# Fitting a nanobody to a DUF7674 domain

The site on this DUF7674 domain-containing protein from Clostridia poses a mixed chemical problem. Its helices expose leucine, isoleucine and methionine beside lysine and glutamate, so a binder has to cover oily surface while accommodating both kinds of charge.

Target sequence: MTSTKLNLKLIECFPEIKDVYYDETSWQDGDETGSHVVYADIFVPFIKEQITSKNEQKLSKVFNYIERLLELKDDYANEVVTLSVLESLLFDEDVDNSYFMKFAKLNTLKSIAEIIQNLEE

Starting nanobody: QVQLQESGGGLVQPGGSLRLSCAASGSTFRLLVMGWYRQVPGKERELVATIAGEGYVKFADSARGRFTISRGNAKNTVYLQMNNLKPEDTAVYYCWSIWRLRTLVNTWGQGTQVTVSS

Folding the sequences together gives this model.
């Protein structure tokens, strides 16, 4: 799928980030801004905020969204989720990994295991 | 270092039950997630069930309603109760964990064979 479609899916699911999204993308390519940038710079900070505040309702919604993207089996969406979202969360020393993994569903946990395995190589 | 040892596999008729056990040893206080993968020869490993924290469990659709995952009293052992087994459940079952040393680490058991055959 395109960056535009993946970006619009994000703000449709999380309308509370629309203002930040438009502020950050208006000086770039708008809705066509690369999804690696959008997800890394906008979605990941939003997720970290929910982890820090222990907002379990939002975290459940976040990880349901991530799981749905992985279930699409779309190469671009999976690449963005894996490299820009999951790796950012896993390797941030300030993020409580044991806490957020409670919300991760099976395809997400499988992706996490693969990320960890690739680093061991 | 965490090490995992599976047991409880075997041969069972369709509709039967098996209980797999996984004993963790070493730095078990560092475990974040434990679970079970299964693998049919020539196919990719499939994540079947996981348990995290104080009982956060997840199941693959193929296992939902038939399998149960739980921890033992010492929290170093994880059980996979498999009911109403089908021939398509035949596989090598691997205990698996994510734990933290300096970084996140995967650990895998050696595997235990489950065969469902009429």
């Amino acid at each position: 799928m395109t960056s535009t479609k993946l970006n619009l899916k994000l703000i449709e699911c999380f309308p509370e980030i629309k203002d930040v999204y438009y502020d950050e993308t208006s000086w770039q390519d708008g809705d066509e801004t690369g999804s690696h940038v959008v997800y890394a710079d906008i979605f990941v900070p939003f997720i970290k905020e929910q982890i820090t505040s222990k907002n379990e309702q939002k975290l459940s919604k976040v990880f349901n969204y991530i799981e749905r993207l992985l279930e699409l089996k779309d190469d671009y969406a999976n690449e963005v989720v894996t490299l820009s979202v999951l790796e950012s969360l896993l390797f941030d020393e300030d993020v409580d990994n044991s806490y957020f993994m409670k919300f991760a569903k099976l395809n997400t946990l499988k992706s996490i295991a693969e990320i960890i395995q690739n680093l061991e190589e | 270092q965490v090490q995992l040892q599976e047991s409880g596999g075997g041969l069972v008729q369709p509709g039967g039950s098996l209980r797999l056990s996984c004993a963790a040893s070493g730095s078990t206080f560092r475990l974040l997630v434990m679970g079970w993968y299964r693998q049919v020869p020539g196919k990719e490993r499939e994540l079947v069930a996981t348990i995290a924290g104080e009982g956060y469990v997840k199941f693959a659709d193929s296992a939902r309603g038939r399998f149960t995952i739980s921890r033992g009293n010492a929290k170093n052992t994880v059980y996979l109760q498999m009911n109403n087994l089908k021939p398509e459940d035949t596989a090598v079952y691997y205990c698996w964990s994510i734990w933290r040393l300096r970084t996140l680490v995967n650990t895998w058991g050696q595997g235990t064979q489950v065969t469902v055959s009429s």

Numbering runs sequentially along each chain, without an antibody numbering scheme. Each trial mutates the parent sequence, meaning the best design so far. All structures and changes in binding are computed predictions, with no measurement to confirm them.

## Trial 1: N106L

What happens when leucine replaces Asn106 in the binder's CDR3?

Result: The variant scores below the parent sequence. Asn106 lies against target Ala113 and Ile116, hydrogen-bonds to the Ala113 backbone, and bonds through its own backbone to Glu120. Leucine's shape may fit poorly here, but the variant cannot be placed reliably.

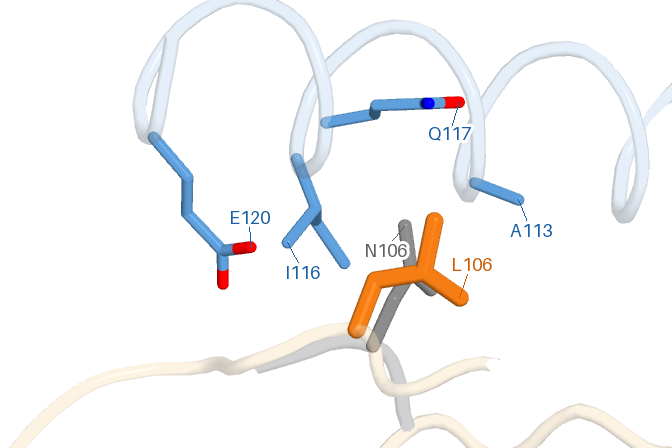
N106L near target Ala113, Ile116, Gln117 and Glu120, with the old side chain gray, the new one orange and target residues blue. These views use one predicted model apiece and draw its polar contacts as dashes; the text counts only contacts that most of the models share.

## Trial 2: F59M

Can flexible methionine stand in for the CDR2 ring of Phe59?

Result: F59M is predicted to impair binding. Phe59 only grazes target Leu106, and the variant's position is uncertain, so contacts do not explain the loss.

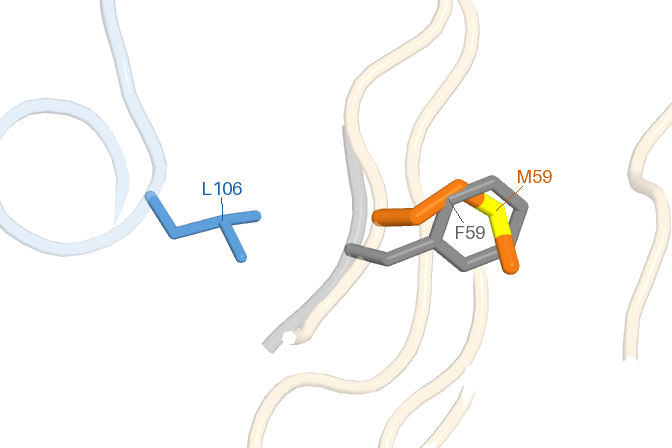
F59M beside target Leu106.

## Trial 3: R100E and V105S

How does CDR3 respond to a charge reversal and a small polar residue?

Result: The modelled interface deteriorates sharply. In the parent sequence, Arg100 hydrogen-bonds to target Asn97, while Val105 brushes Ile116 and Glu120. Losing arginine's hydrogen-bond donors could matter, but the variant has no dependable pose and neither mutation is isolated.

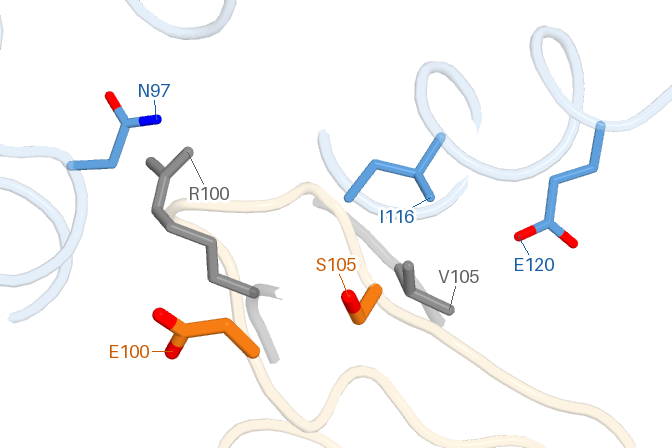
R100E and V105S with target Asn97, Ile116 and Glu120.

## Trial 4: Y56R

What does arginine do in place of Tyr56 in CDR2?

Result: It scores far below the parent sequence. Tyr56 rests against target Lys102, and replacing its ring with a positive charge plausibly repels that lysine. The variant's placement is too uncertain to confirm this.

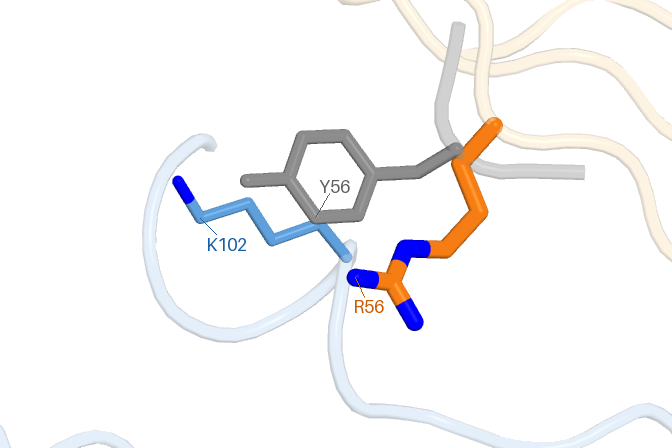
Y56R next to target Lys102.

## Trial 5: V105R

How does arginine fare at position 105 of CDR3?

Result: V105R is predicted to improve binding and joins the parent sequence. Valine only skims target Ile116 and Glu120, whereas arginine lies along Glu120. Binder Leu32 also gains contact with target Asn97. Greater reach and opposite charge probably help, although no salt bridge is evident.

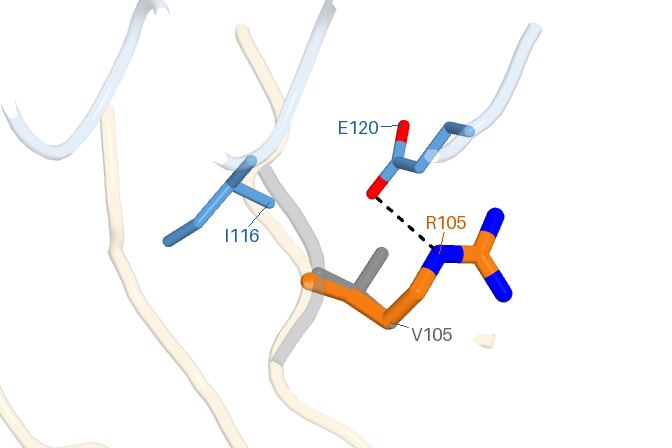
V105R with target Ile116 and Glu120.

## Trial 6: R30N and L104E

What follows from asparagine in CDR1 together with glutamate in CDR3?

Result: The pair scores far below the parent sequence and yields no trustworthy pose. Arg30 has only glancing contact with target Ser98, but Leu104 nestles among Leu90, Met101 and Ile116. A charge in that oily patch is the likelier cause, though the mutations are not separated.

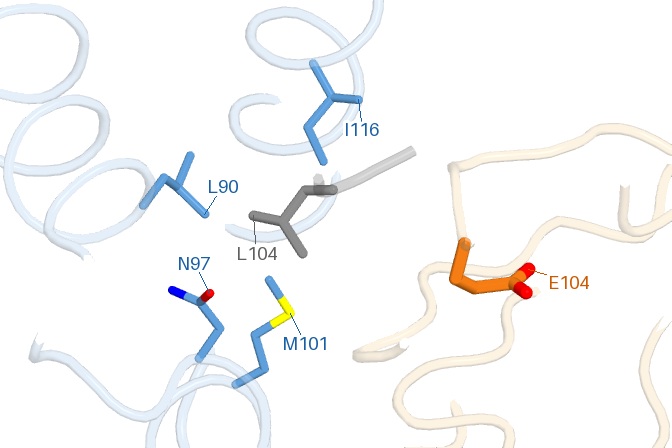
L104E laid onto the parent's pose, with target Leu90, Asn97, Met101 and Ile116.

## Trial 7: Y56F

What is the effect of removing the hydroxyl from binder Tyr56?

Result: The modelled interface deteriorates. Phenylalanine rests against target Lys102 just as tyrosine does, so the contacts leave the difference unexplained. Taken with Y56R, this suggests that both the ring and its polar tip contribute.

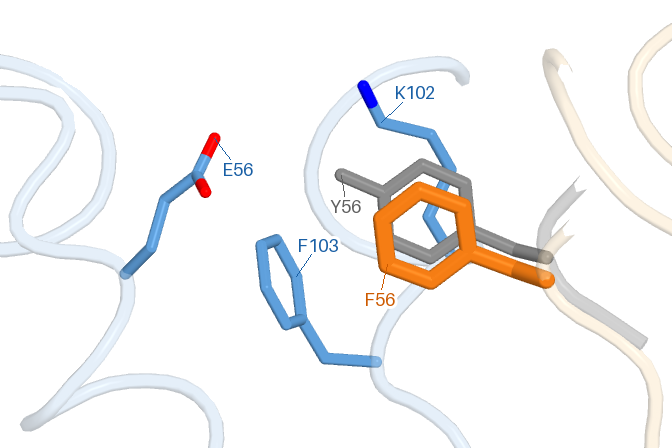
Y56F among target Glu56, Lys102 and Phe103.

## Trial 8: R30T and E54A

What happens when CDR1 and CDR2 each give up a charged residue?

Result: The variant scores about level with the parent sequence, which is retained. Threonine loses Arg30's faint touch on target Ser98, and neither glutamate nor alanine at binder position 54 makes lasting contact. Both positions appear peripheral here.

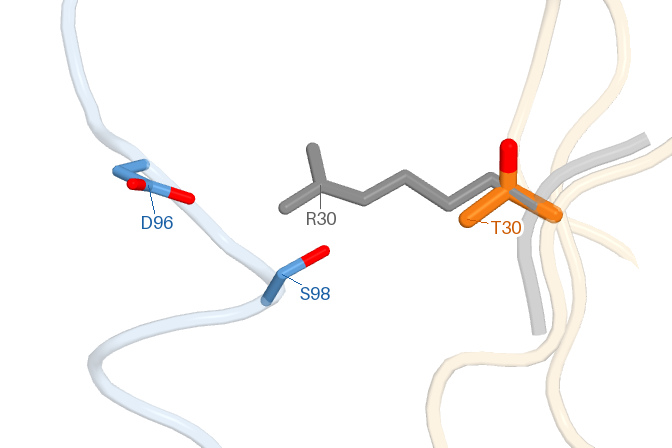
R30T near target Asp96 and Ser98.

## Trial 9: R105G

How does glycine compare with arginine at CDR3 position 105?

Result: R105G is predicted to impair binding severely. Glycine has no side chain to lay against target Glu120, and it may also loosen the loop. Both explanations are tentative because the variant's pose is unresolved.

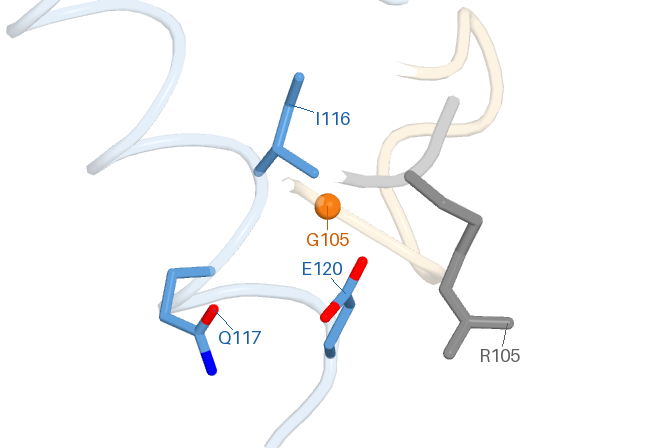
R105G laid onto the parent's pose, with target Ile116, Gln117 and Glu120.

## Trial 10: L104M

Can another hydrophobic residue take the place of binder Leu104?

Result: Methionine scores below leucine. Leu104 fits against target Leu90, Met101 and Ile116, while the variant cannot be positioned with confidence. As the earlier glutamate is also unbranched, leucine's compact, branched shape may matter alongside its oiliness.

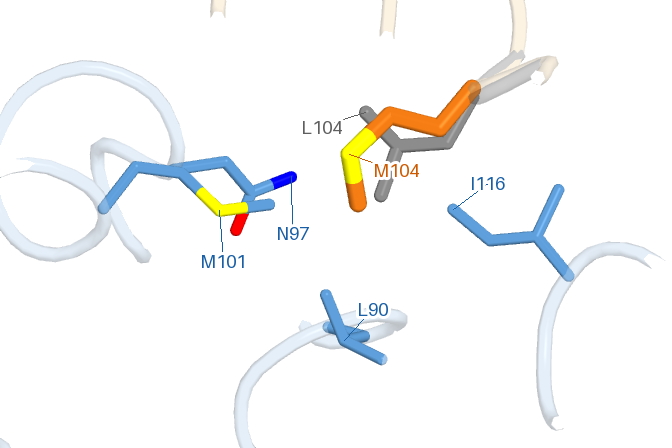
L104M with target Leu90, Asn97, Met101 and Ile116.

## Trial 11: N106V

What does valine do at position 106 of CDR3?

Result: The modelled interface improves, and N106V is carried forward. Valine keeps asparagine's contacts with target Ala113 and Ile116 and the backbone hydrogen bond to Glu120, and it adds Gln117. Binder Ile98 loses contact with Ile116. A short side chain branching near the backbone may suit this helix better than leucine, although leucine was tried before Arg105 arrived.

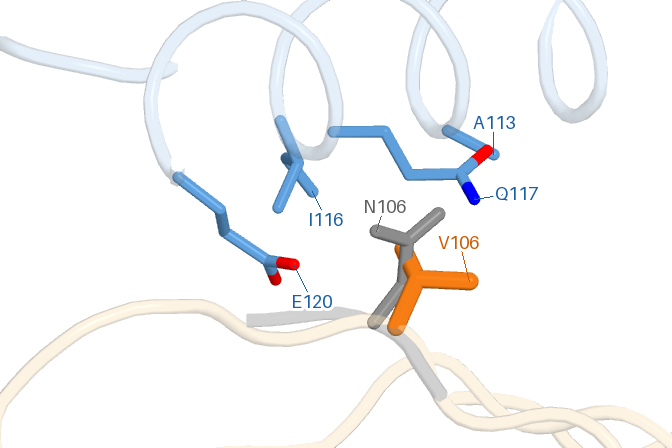
N106V with target Ala113, Ile116, Gln117 and Glu120.

## Trial 12: T50Y and R105M

How do tyrosine in CDR2 and methionine in CDR3 fare together?

Result: They score far below the parent sequence. Tyr50 keeps threonine's contacts with target Leu106 and Leu109 and adds a hydrogen bond to the Ala104 backbone. Met105 still meets Glu120, but without a complementary charge. Binder Leu104 gains target Asn97, while binder Ala52 loses Lys102. Added bulk, lost charge or both could be responsible.

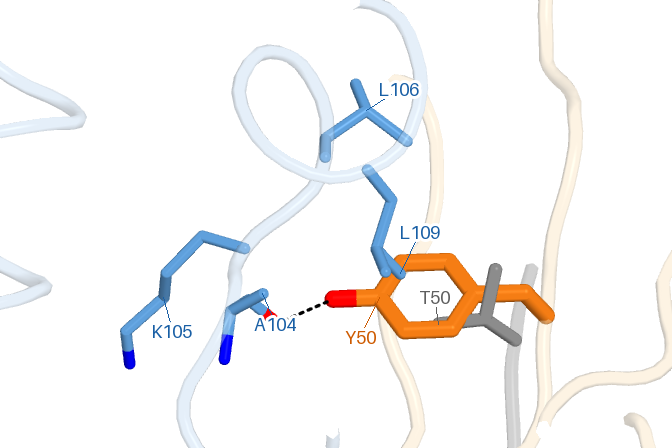
T50Y with target Ala104, Lys105, Leu106 and Leu109.

## Trial 13: F59V and I98M

What comes of shrinking a CDR2 side chain while lengthening one in CDR3?

Result: The pair is predicted to impair binding greatly. Val59, like phenylalanine, only grazes target Leu106. Met98 extends isoleucine's contact with target Met101 to Ile112, Ala113 and Ile116, but binder Leu32 loses Met101 and binder Val33 loses Leu109. Methionine may displace CDR1, yet F59V could also be costly, given the earlier F59M outcome.

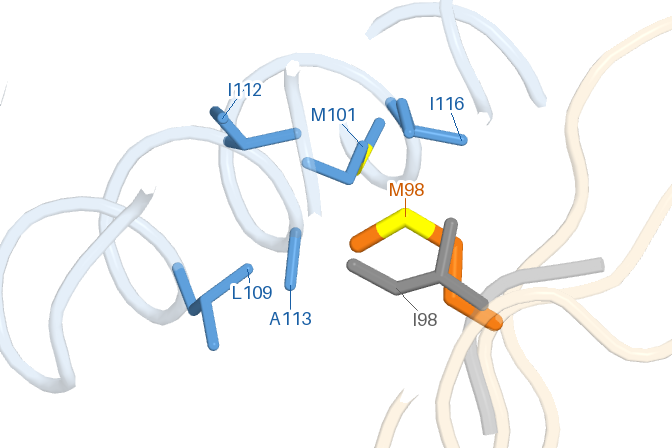
I98M with target Met101, Leu109, Ile112, Ala113 and Ile116.

## Trial 14: G55D and K58D

How does CDR2 respond to a pair of aspartates?

Result: The variant scores above the parent sequence and replaces it. Binder position 55 makes no stable contact before or after. Asp58 keeps lysine's contacts with target Lys105 and Leu106, exchanging a hydrogen bond to the Lys102 backbone for one to the Leu106 backbone. Elsewhere, binder Arg30 hydrogen-bonds to Ser98, Leu47 reaches Lys110 and Ile98 reaches Ala113, while Thr50 loses Leu106.

Negative charge plausibly suits this lysine-rich stretch, even though Asp58 sits near the like-charged target Glu67. Neither mutation can be credited alone.

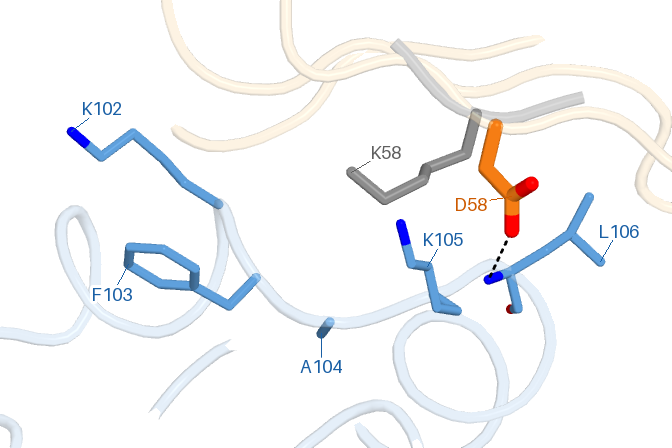
K58D beside the target stretch from Lys102 to Leu106.

## Trial 15: V106Y

What happens with an aromatic ring at CDR3 position 106?

Result: The modelled interface deteriorates markedly. Tyrosine touches and hydrogen-bonds to target Gln117, but gives up valine's contacts with Ala113 and Ile116 and the backbone bond to Glu120. Binder Leu47 loses Lys110 and Ile98 loses Ala113, though Thr50 regains Leu106. The ring seems too large to sit close to the helix, consistent with leucine's earlier showing.

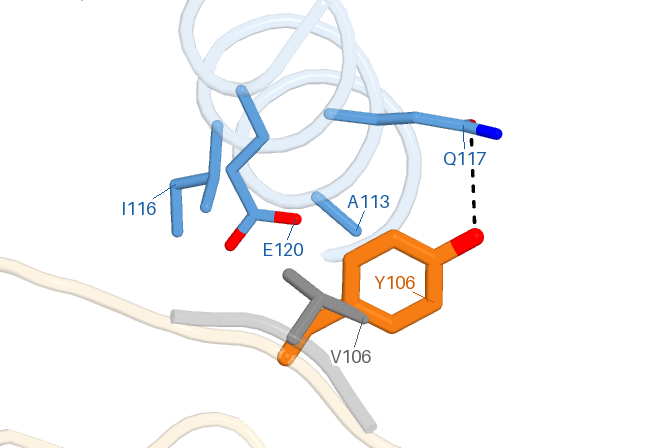
V106Y with target Ala113, Ile116, Gln117 and Glu120.

## Trial 16: R102G

What is the effect of removing the side chain of Arg102 in CDR3?

Result: Predicted binding is essentially unchanged, and the parent sequence stays. Neither arginine nor glycine makes sustained contact with the target, which probably explains the tolerance.

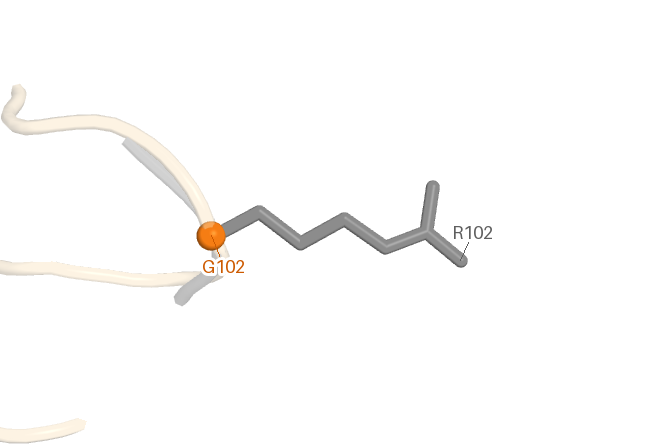
R102G, with no target residue close enough to be drawn.

## What the predictions favor

The best design, from trial 14, carries G55D, K58D, V105R and N106V. It scores far above the starting nanobody, and its interface is modelled with confidence.

Final sequence: QVQLQESGGGLVQPGGSLRLSCAASGSTFRLLVMGWYRQVPGKERELVATIAGEDYVDFADSARGRFTISRGNAKNTVYLQMNNLKPEDTAVYYCWSIWRLRTLRVTWGQGTQVTVSS

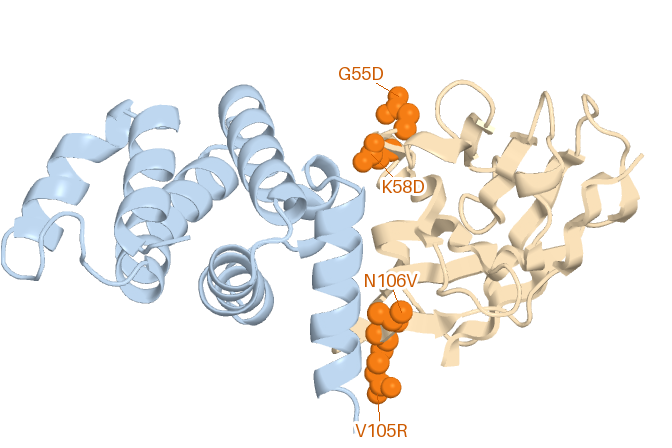
The final complex, with the target pale blue, the binder pale orange and side chains that differ from the start as orange spheres.

The predictions favor closely fitting hydrophobic residues over target Met101, Ala113 and Ile116, supplied by binder Ile98, Leu104 and Val106. Leucine is preferred at 104 and compact valine at 106, where the backbone also bonds to Glu120. Binder Leu32, Val33, Leu47, Thr50 and Trp96 extend this cover, reaching target Leu106 and Leu109, though none is tested alone.

Around that core, the models favor binder Tyr56 against target Lys102 and Phe103, long and positive Arg105 beside Glu120, and the Asp55 and Asp58 pair, with Asp58 next to the target's Lys105. Binder Arg100 keeps its hydrogen bond to Asn97, and Phe59 appears worth retaining despite its slight contact. Binder positions 30, 54 and 102 tolerate some change.

The predictions argue against positive charge at binder position 56, glycine at 105, bulk at 106 and, less certainly, charge at 104. They also caution against pursuing a new contact at the cost of established ones, since several variants that gain a hydrogen bond or extra packing score far below their parents.